# Changing a minibinder against an *Aliiroseovarius crassostreae* protein

The target is the NADH:ubiquinone oxidoreductase intermediate-associated protein 30 domain-containing protein of *Aliiroseovarius crassostreae*.

Target sequence, possibly a single domain: MKSGIRLERSSPLLISAFTQARNSPAFTEKRTQSINGRTENKTTTYLNALMPTVLKNDRGTFEFAYGQDLSSKIKALRRGPLTTALTLLVNGKQTNTGRFTLTFIQESSVKIGQCRYKTWVVKAEHFLNGRGTNPFVQHYSPELGISLGAIKLDADGTPLTSVEFDRISTVK

Starting minibinder: MSSSIEQELRKIYERVLNNGKISDFKSKKGKKILKKVAKELKELRKEIKESGNSPGDLLEDWLLEILFDIIKKALKKIKR

The two are predicted to dock like this:
């Protein structure tokens, strides 16, 4: 059985490769993207599609430590928001504490290539004391166990620009 | 080029964030490094905001904002 999914956007070029541990919602995302002719690479680990834990790039290692793993409660998102404590660590040192909140908005779908994928539109809020929050919504795919796209919100909660993936394939 | 900016960010992180050693950047050379990094962080954030489309991108943008604010506060403290 294959264990990886690849999402691509052709312009500007961006490639995300997801590799999932067996029998776990946890996974690793390796991203390659072109920025001003430079290749940027980063790795993000997740407890599940909605809970990023470690982002590592050439600039540093950033960690969100959650008070609890909400993976077993994600199916209950349709009944109300989920929240837990949040701690930000930068290169191993705690810098901020706060709250992480997930809110179900609606069912939806996204088209990638010739296929349409059912999604949940889920709002994510990483609130940090002294910093506020930078909320976004994402198209969570319950079937695939990953996010198929994310949209930043302005301060009023209005979606900003949305740039979608245009190709999905398996990682061999 | 991006390797140079990452090296300077690592130095800033180690000296300012982890050790509280803002004084390591009080020299004329240190202030110039902080200003250069702040400018390059601002430009990188703009590029990510314009092209980003995943949770990782949006979180990275926010983390870079946090780093930028830390550098700006450090520059204020040593701008005497």
């Amino acid at each position: 059985m294959k264990s990886g999914i690849r999402l691509e956007r052709s312009s500007p070029l961006l490639i995300s490769a997801f590799t999932q541990a067996r029998n776990s919602p946890a996974f690793t995302e390796k991203r390659t993207q072109s920025i001003n002719g430079r290749t940027e690479n980063k790795t993000t680990t997740y407890l599940n599609a909605l809970m990023p834990t470690v982002l590592k790039n050439d600039r540093g290692t950033f960690e969100f430590a959650y008070g609890q793993d909400l993976s077993s409660k994600i199916k209950a998102l349709r009944r109300g928001p989920l929240t837990t404590a949040l701690t930000l660590l930068v290169n191993g040192k705690q810098t901020n504490t706060g709250r992480f909140t997930l809110t179900f908005i609606q069912e939806s779908s996204v088209k990638i290539g010739q296929c349409r994928y059912k999604t949940w539109v889920v709002k994510a809020e990483h609130f940090l004391n002294g910093r506020g929050t930078n909320p976004f919504v994402q198209h969570y795919s319950p079937e695939l166990g990953i996010s198929l796209g994310a949209i930043k919100l302005d301060a009023d909660g209005t979606p900003l620009t949305s740039v979608e993936f245009d190709r999905i394939s398996t990682v061999k | 080029m991006s390797s140079s900016i990452e090296q300077e960010l690592r130095k800033i992180y180690e000296r300012v964030l982890n050790n509280g050693k803002i004084s390591d950047f009080k020299s004329k050379k240190g202030k110039k490094i902080l200003k250069k990094v702040a400018k390059e962080l601002k430009e990188l954030r703009k590029e990510i905001k314009e092209s980003g489309n995943s949770p990782g991108d949006l979180l990275e943008d926010w983390l870079l904002e946090i780093l930028f604010d830390i550098i700006k506060k450090a520059l204020k403290k040593i701008k005497r």

All structures and effects on binding described here come from computational prediction, not from laboratory measurement.

## Helix 3 and the target's strands

What do R10N in the binder's helix 1 and W62F in helix 3 do together?

Predicted binding is reduced relative to the starting design. Binder R10 has no steady partner, whereas W62 lies against target F64, H126, L128, T133 and N134. The mutant cannot be placed reliably, perhaps because the smaller ring covers too little of that patch.

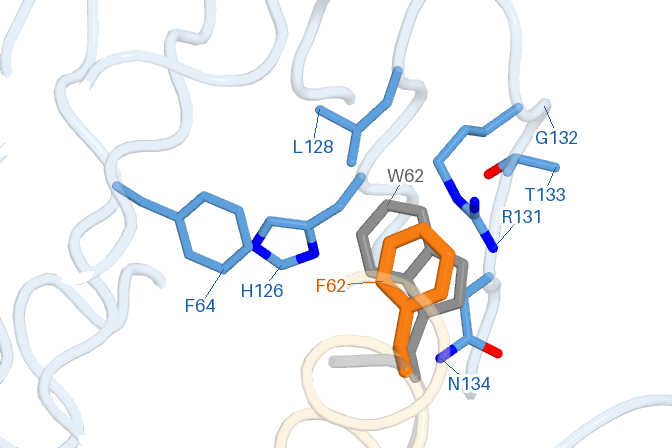
W62F beside target F64, H126 and L128, with the old side chain gray, the new one orange and target residues blue. These views use one predicted model apiece and draw its polar contacts as dashes; the discussion ignores those that don't recur across predictions.

What if R10N is paired with I66V in helix 3?

This mutant is also predicted to bind more weakly. Binder N10 gains a hydrogen bond to target N91, and V66 still meets target R131. Neither explains the loss, though elsewhere the binder lets go of target F165 and I151.

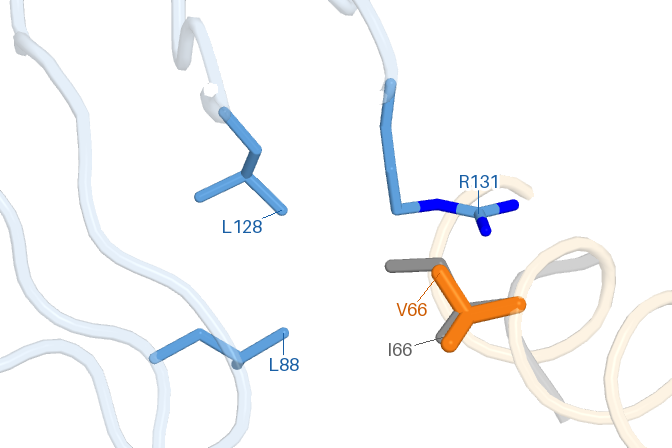
I66V near target L88, L128 and R131.

How do W62F and I66V fare as a pair?

Computed binding goes down. Both changes shrink side chains on one face of helix 3, which may loosen its fit around target L128 and R131. No dependable binding position emerges to confirm this.

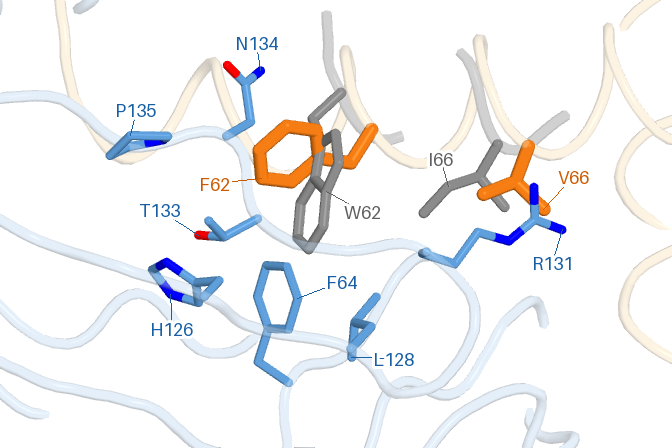
W62F and I66V laid onto the earlier pose, near target H126, L128 and R131.

What follows from N19A, in the loop after helix 1, and D57E in helix 3?

The predicted loss is large. Binder N19 only grazes target K93, but D57 forms salt bridges with target R31 and K42. Glutamate keeps the charge, so its extra length may be the trouble, although the mutant's placement is uncertain and N19A could contribute.

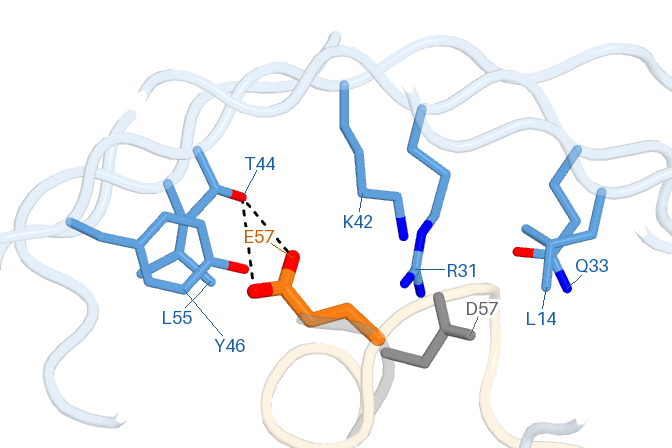
D57E among target R31, Q33 and K42.

How does the binder respond to L44V in helix 2 and L59A in helix 3?

The modelled interface deteriorates. Binder L44 rests against target R59, while L59 sits among target P52, F64, H126 and F136. Alanine probably leaves that largely nonpolar hollow underfilled, but the new contacts cannot be read with confidence.

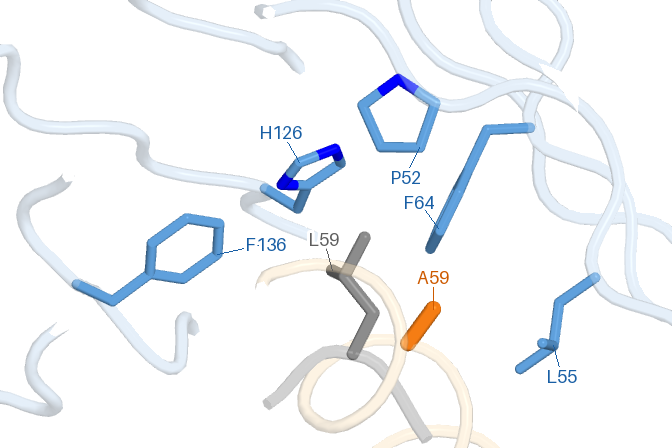
L59A laid onto the earlier pose, among target P52, F64, H126 and F136.

## The polar rim and the aromatic patch

Do L9I in helix 1 and S51T in helix 2 alter binding?

Predicted binding is essentially unchanged. Binder position 9 draws back from target R59. T51 keeps a backbone hydrogen bond to target R9 and trades serine's bond to target Q33 for contact with target P12. Neither change is kept.

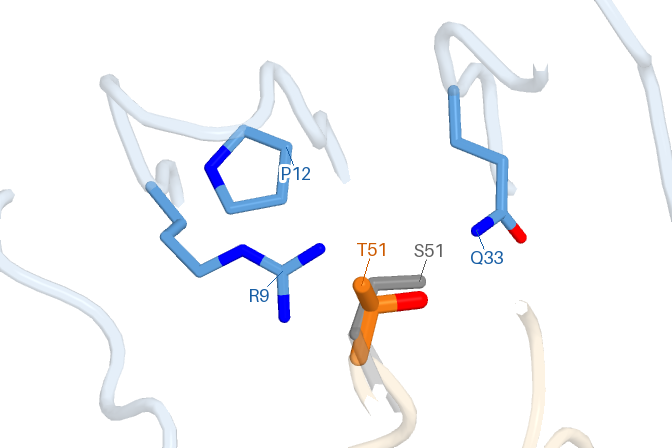
S51T beside target R9, P12 and Q33.

What comes of G56Y and W62K, both in helix 3?

Computed binding falls sharply, and the mutant finds no convincing position. Binder G56 lies just within reach of target K42 and Y46, where tyrosine may not fit. Lysine at 62 would also bring a charge to target F64 and L128 in place of a broad ring. Either could be responsible.

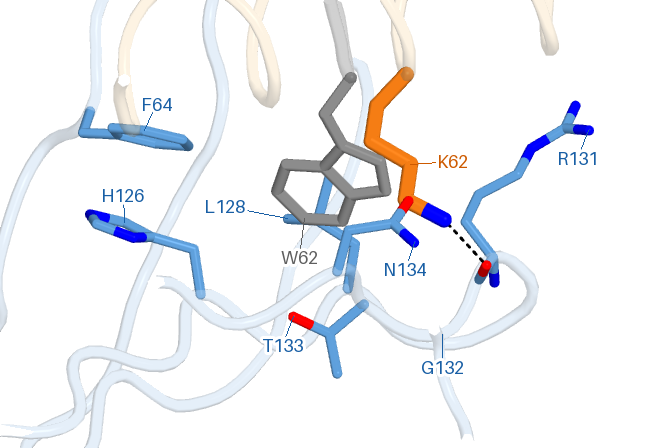
W62K near target F64, H126 and L128.

What about E6A in helix 1 with D61F in helix 3?

Computed binding stays about level. Binder E6 gives up a salt bridge to target R59 but escapes the like charges of target E40 and D58. Position 61 swaps a salt bridge with target K152 for packing against target N134. These effects may cancel, and the starting design remains the best design so far.

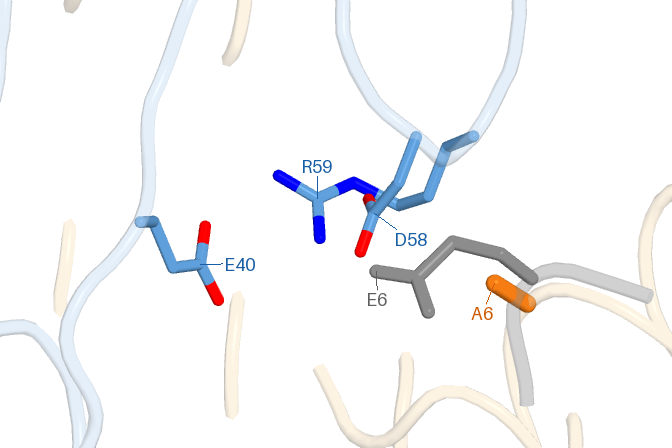
E6A near target E40, D58 and R59.

## The loop into helix 3 and its neighbours

What happens with E14A in helix 1, S54F in the loop before helix 3, and W62F?

The result is a predicted loss. Binder position 14 hardly engages the target in either form. F54 replaces a hydrogen bond to target R31 with broad packing that includes target F18, R31 and F165. However, the binder shifts, its N53 loses hydrogen bonds to the backbone of target A150 and V163, and F62 misses target H126, T133 and N134. The added packing apparently does not compensate.

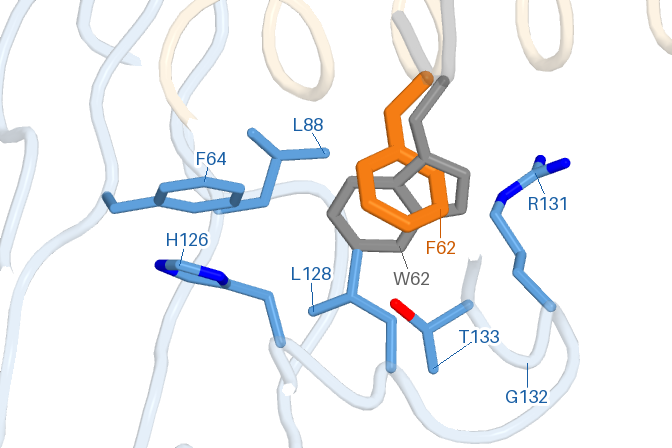
W62F near target F64, L88 and L128, with the old binder laid onto the new pose.

How does N53V in that loop combine with W62Q?

Predicted binding is reduced. Binder V53 touches target L14 and V163 but lacks the earlier bonds to the target's backbone. Q62 still reaches target F64 and L128 and forms hydrogen bonds with target N134 and the H126 backbone. Those bonds may be a poor exchange for the large ring and the loop's anchoring.

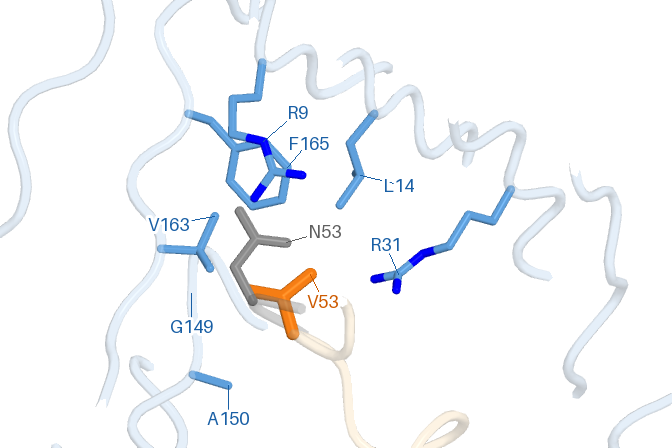
N53V among target L14, A150, V163 and F165.

What do Y13L in helix 1, S54L in the loop and L58F in helix 3 bring?

This mutant is predicted to bind more tightly and becomes the best design so far. Binder L54 trades serine's hydrogen bond for packing against target R31 and F165, while F58 keeps leucine's target partners F136, A150, I151 and K152. L13 loses tyrosine's bond to the backbone of target V90. Fuller nonpolar coverage at 54 and 58 is a plausible cause, though no change is tested alone.

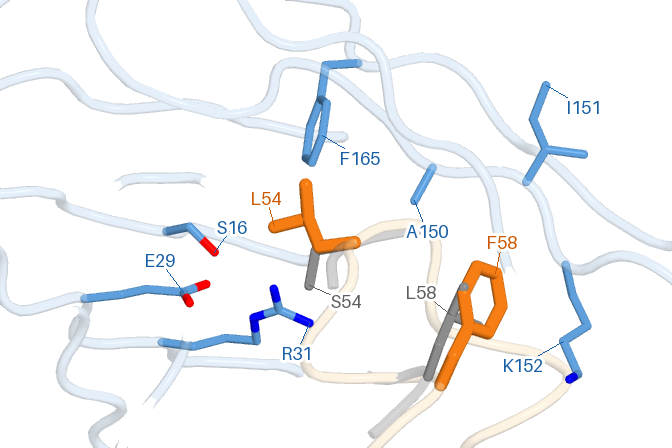
L58F and S54L near target R31, A150, K152 and F165.

What is the effect of adding W62Y and D69L in helix 3?

The modelled interface deteriorates badly. Binder W62 had covered target H126, L128 and N134, and D69 had formed a salt bridge with target R131. Tyrosine is smaller than tryptophan and leucine cannot pair with a charge, which may be why no reliable arrangement appears.

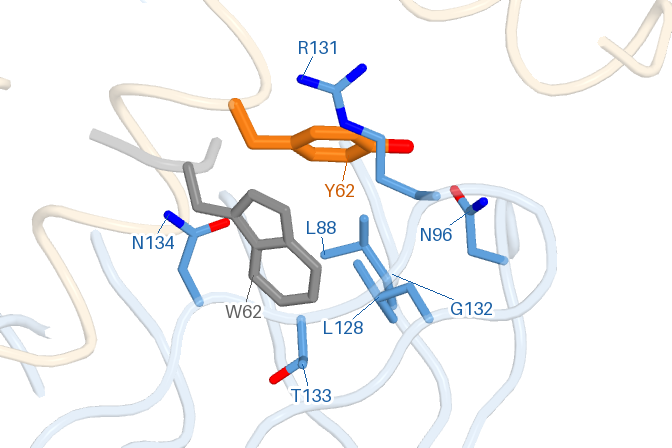
W62Y beside target L128, R131 and N134.

Where do N53G and F58Y lead?

Predicted binding is about the same, and neither is carried forward. The binder shifts, and both new residues form hydrogen bonds with target Q138, whereas N53 had been making only glancing contacts. Y58 leaves target A150, I151 and K152 for target P52, A124 and H126, as binder L59 loses target H126 and F136. One side chain seems to take over part of the other's job.

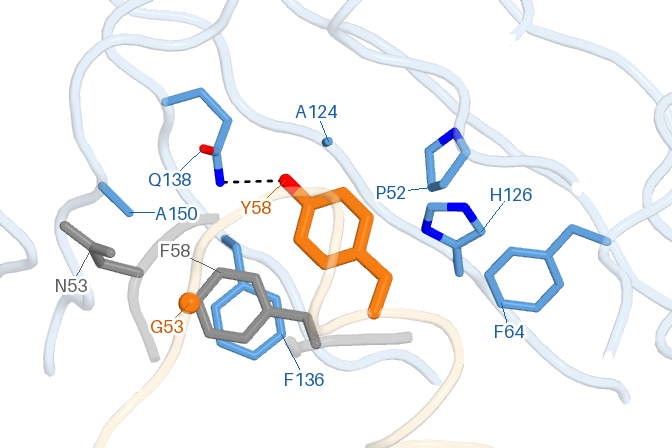
F58Y and N53G near target H126, F136 and Q138, with the old binder laid onto the new pose.

How do R10Y, L54F and the helix 3 change E60R fare?

Computed binding drops steeply, leaving no trustworthy pose. Binder R10 only brushes target D58, and L54 meets target R31 and F165. E60 forms salt bridges with target K42 and R59 and a hydrogen bond with target N57. Reversing its charge probably causes repulsion, though both mutants with phenylalanine at 54 lose ground, so that change may matter too.

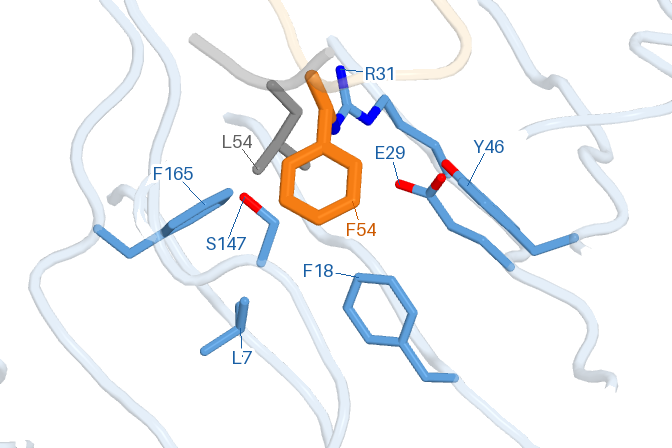
L54F among target F18, R31 and F165.

## Helices 1 and 2 and the ends of helix 3

What results from L44A in helix 2 and G56S near the start of helix 3?

Predicted binding is improved, and both changes join the best design so far. Where glycine only skimmed target K42 and L55, binder S56 forms a hydrogen bond with target E29 and rests against target T44. A44 largely withdraws from target R59, and binder D57 loses its bridge to target K42. The small polar side chain at 56 may outweigh those losses.

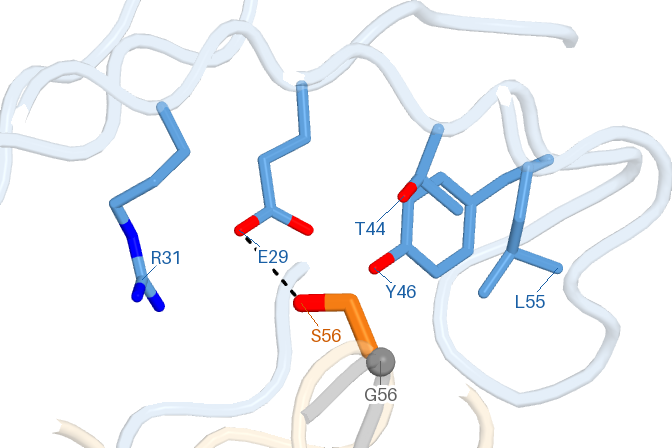
G56S beside target E29, T44 and Y46.

What do I48Y and S51R do in helix 2?

Computed binding goes up, and both are kept. Binder position 48 goes from faint contact to no steady partner. R51 exchanges serine's bonds to target R9 and Q33 for a backbone hydrogen bond to target R31 and packing against target I35, despite the like charge of target R59 nearby. Binder E50 and N53 gain backbone hydrogen bonds to target Q33 and E164 respectively, and D57 regains target K42. The benefit may come from this whole stretch settling differently.

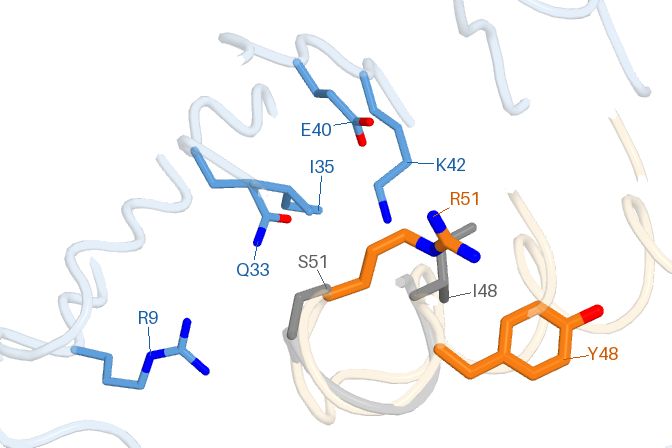
S51R and I48Y near target Q33, I35 and K42.

How does L17A in helix 1 combine with I66V?

The mutant is predicted to bind much more weakly. Binder L17 lies against target V90, K93 and T95, whereas alanine scarcely reaches K93. Because V66 keeps its contact with target R131, lost helix 1 packing is the more visible explanation. Still, every mutant carrying I66V shows a predicted loss.

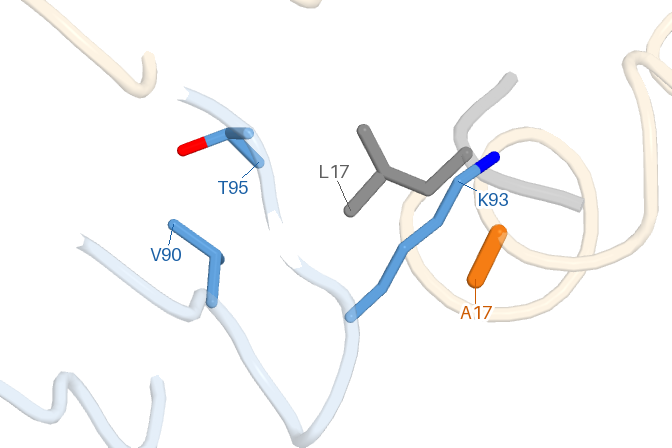
L17A beside target V90, K93 and T95.

What happens with E6S in helix 1 and R51N in helix 2?

Predicted binding is greatly reduced. Binder S6 replaces a like-charge encounter with target D58 by a hydrogen bond to its backbone. N51, however, holds neither target R31 nor I35, and the binder's backbone bonds to target Q33 and E164 disappear. This suggests that arginine helps position the adjoining loop, though E6S may share in the loss.

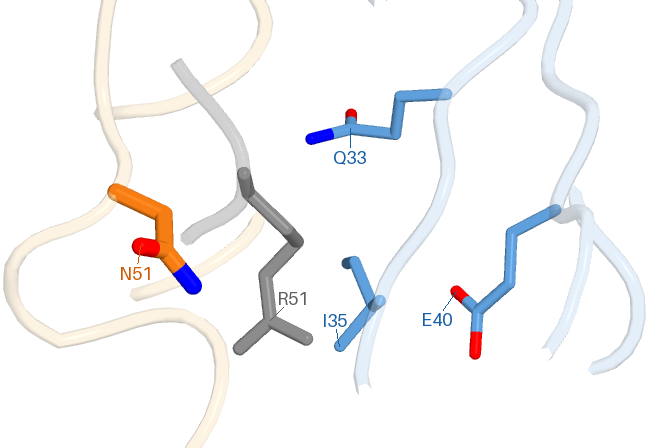
R51N near target Q33, I35 and E40.

## The whole interface

The best design overall carries Y13L, L44A, I48Y, S51R, S54L, G56S and L58F. Its interface is modelled with confidence, and it is predicted to bind far more tightly than the starting design.

Its sequence: MSSSIEQELRKILERVLNNGKISDFKSKKGKKILKKVAKELKEARKEYKERGNLPSDFLEDWLLEILFDIIKKALKKIKR

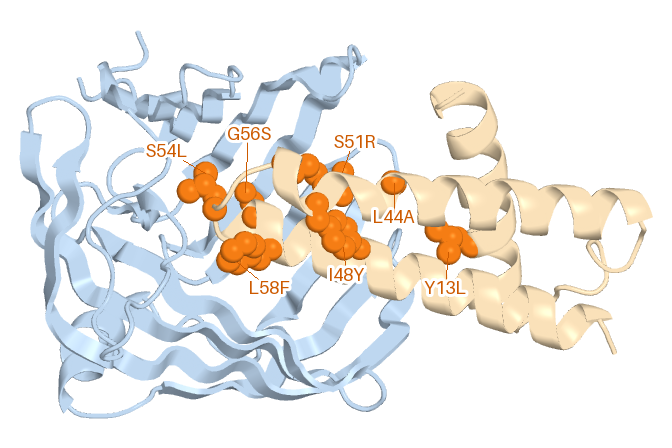
The final complex, with the target pale blue, the binder pale orange and side chains that differ from the start as orange spheres.

What does this target want from a binder?

The predictions favor a large nonpolar face on helix 3, with binder F58, L59, W62 and L63 covering the region around target F64, H126, L128 and F136. Beside it they favor acidic residues: D57 for target R31 and K42, E60 for target K42 and R59, and D69 for target R131. Around the edge, the preferred design has leucines at 17 and 54, a small hydrogen-bonding serine at 56, a long arginine at 51 and isoleucine at 66.

The predictions argue against replacing W62, shrinking L17, L59 or I66, putting an aromatic ring at 54 or 56, lengthening D57, reversing the charge of E60, or exchanging R51 for asparagine. Every mutant combines changes, so each single-position preference is an inference, with the most repeated support for tryptophan at 62.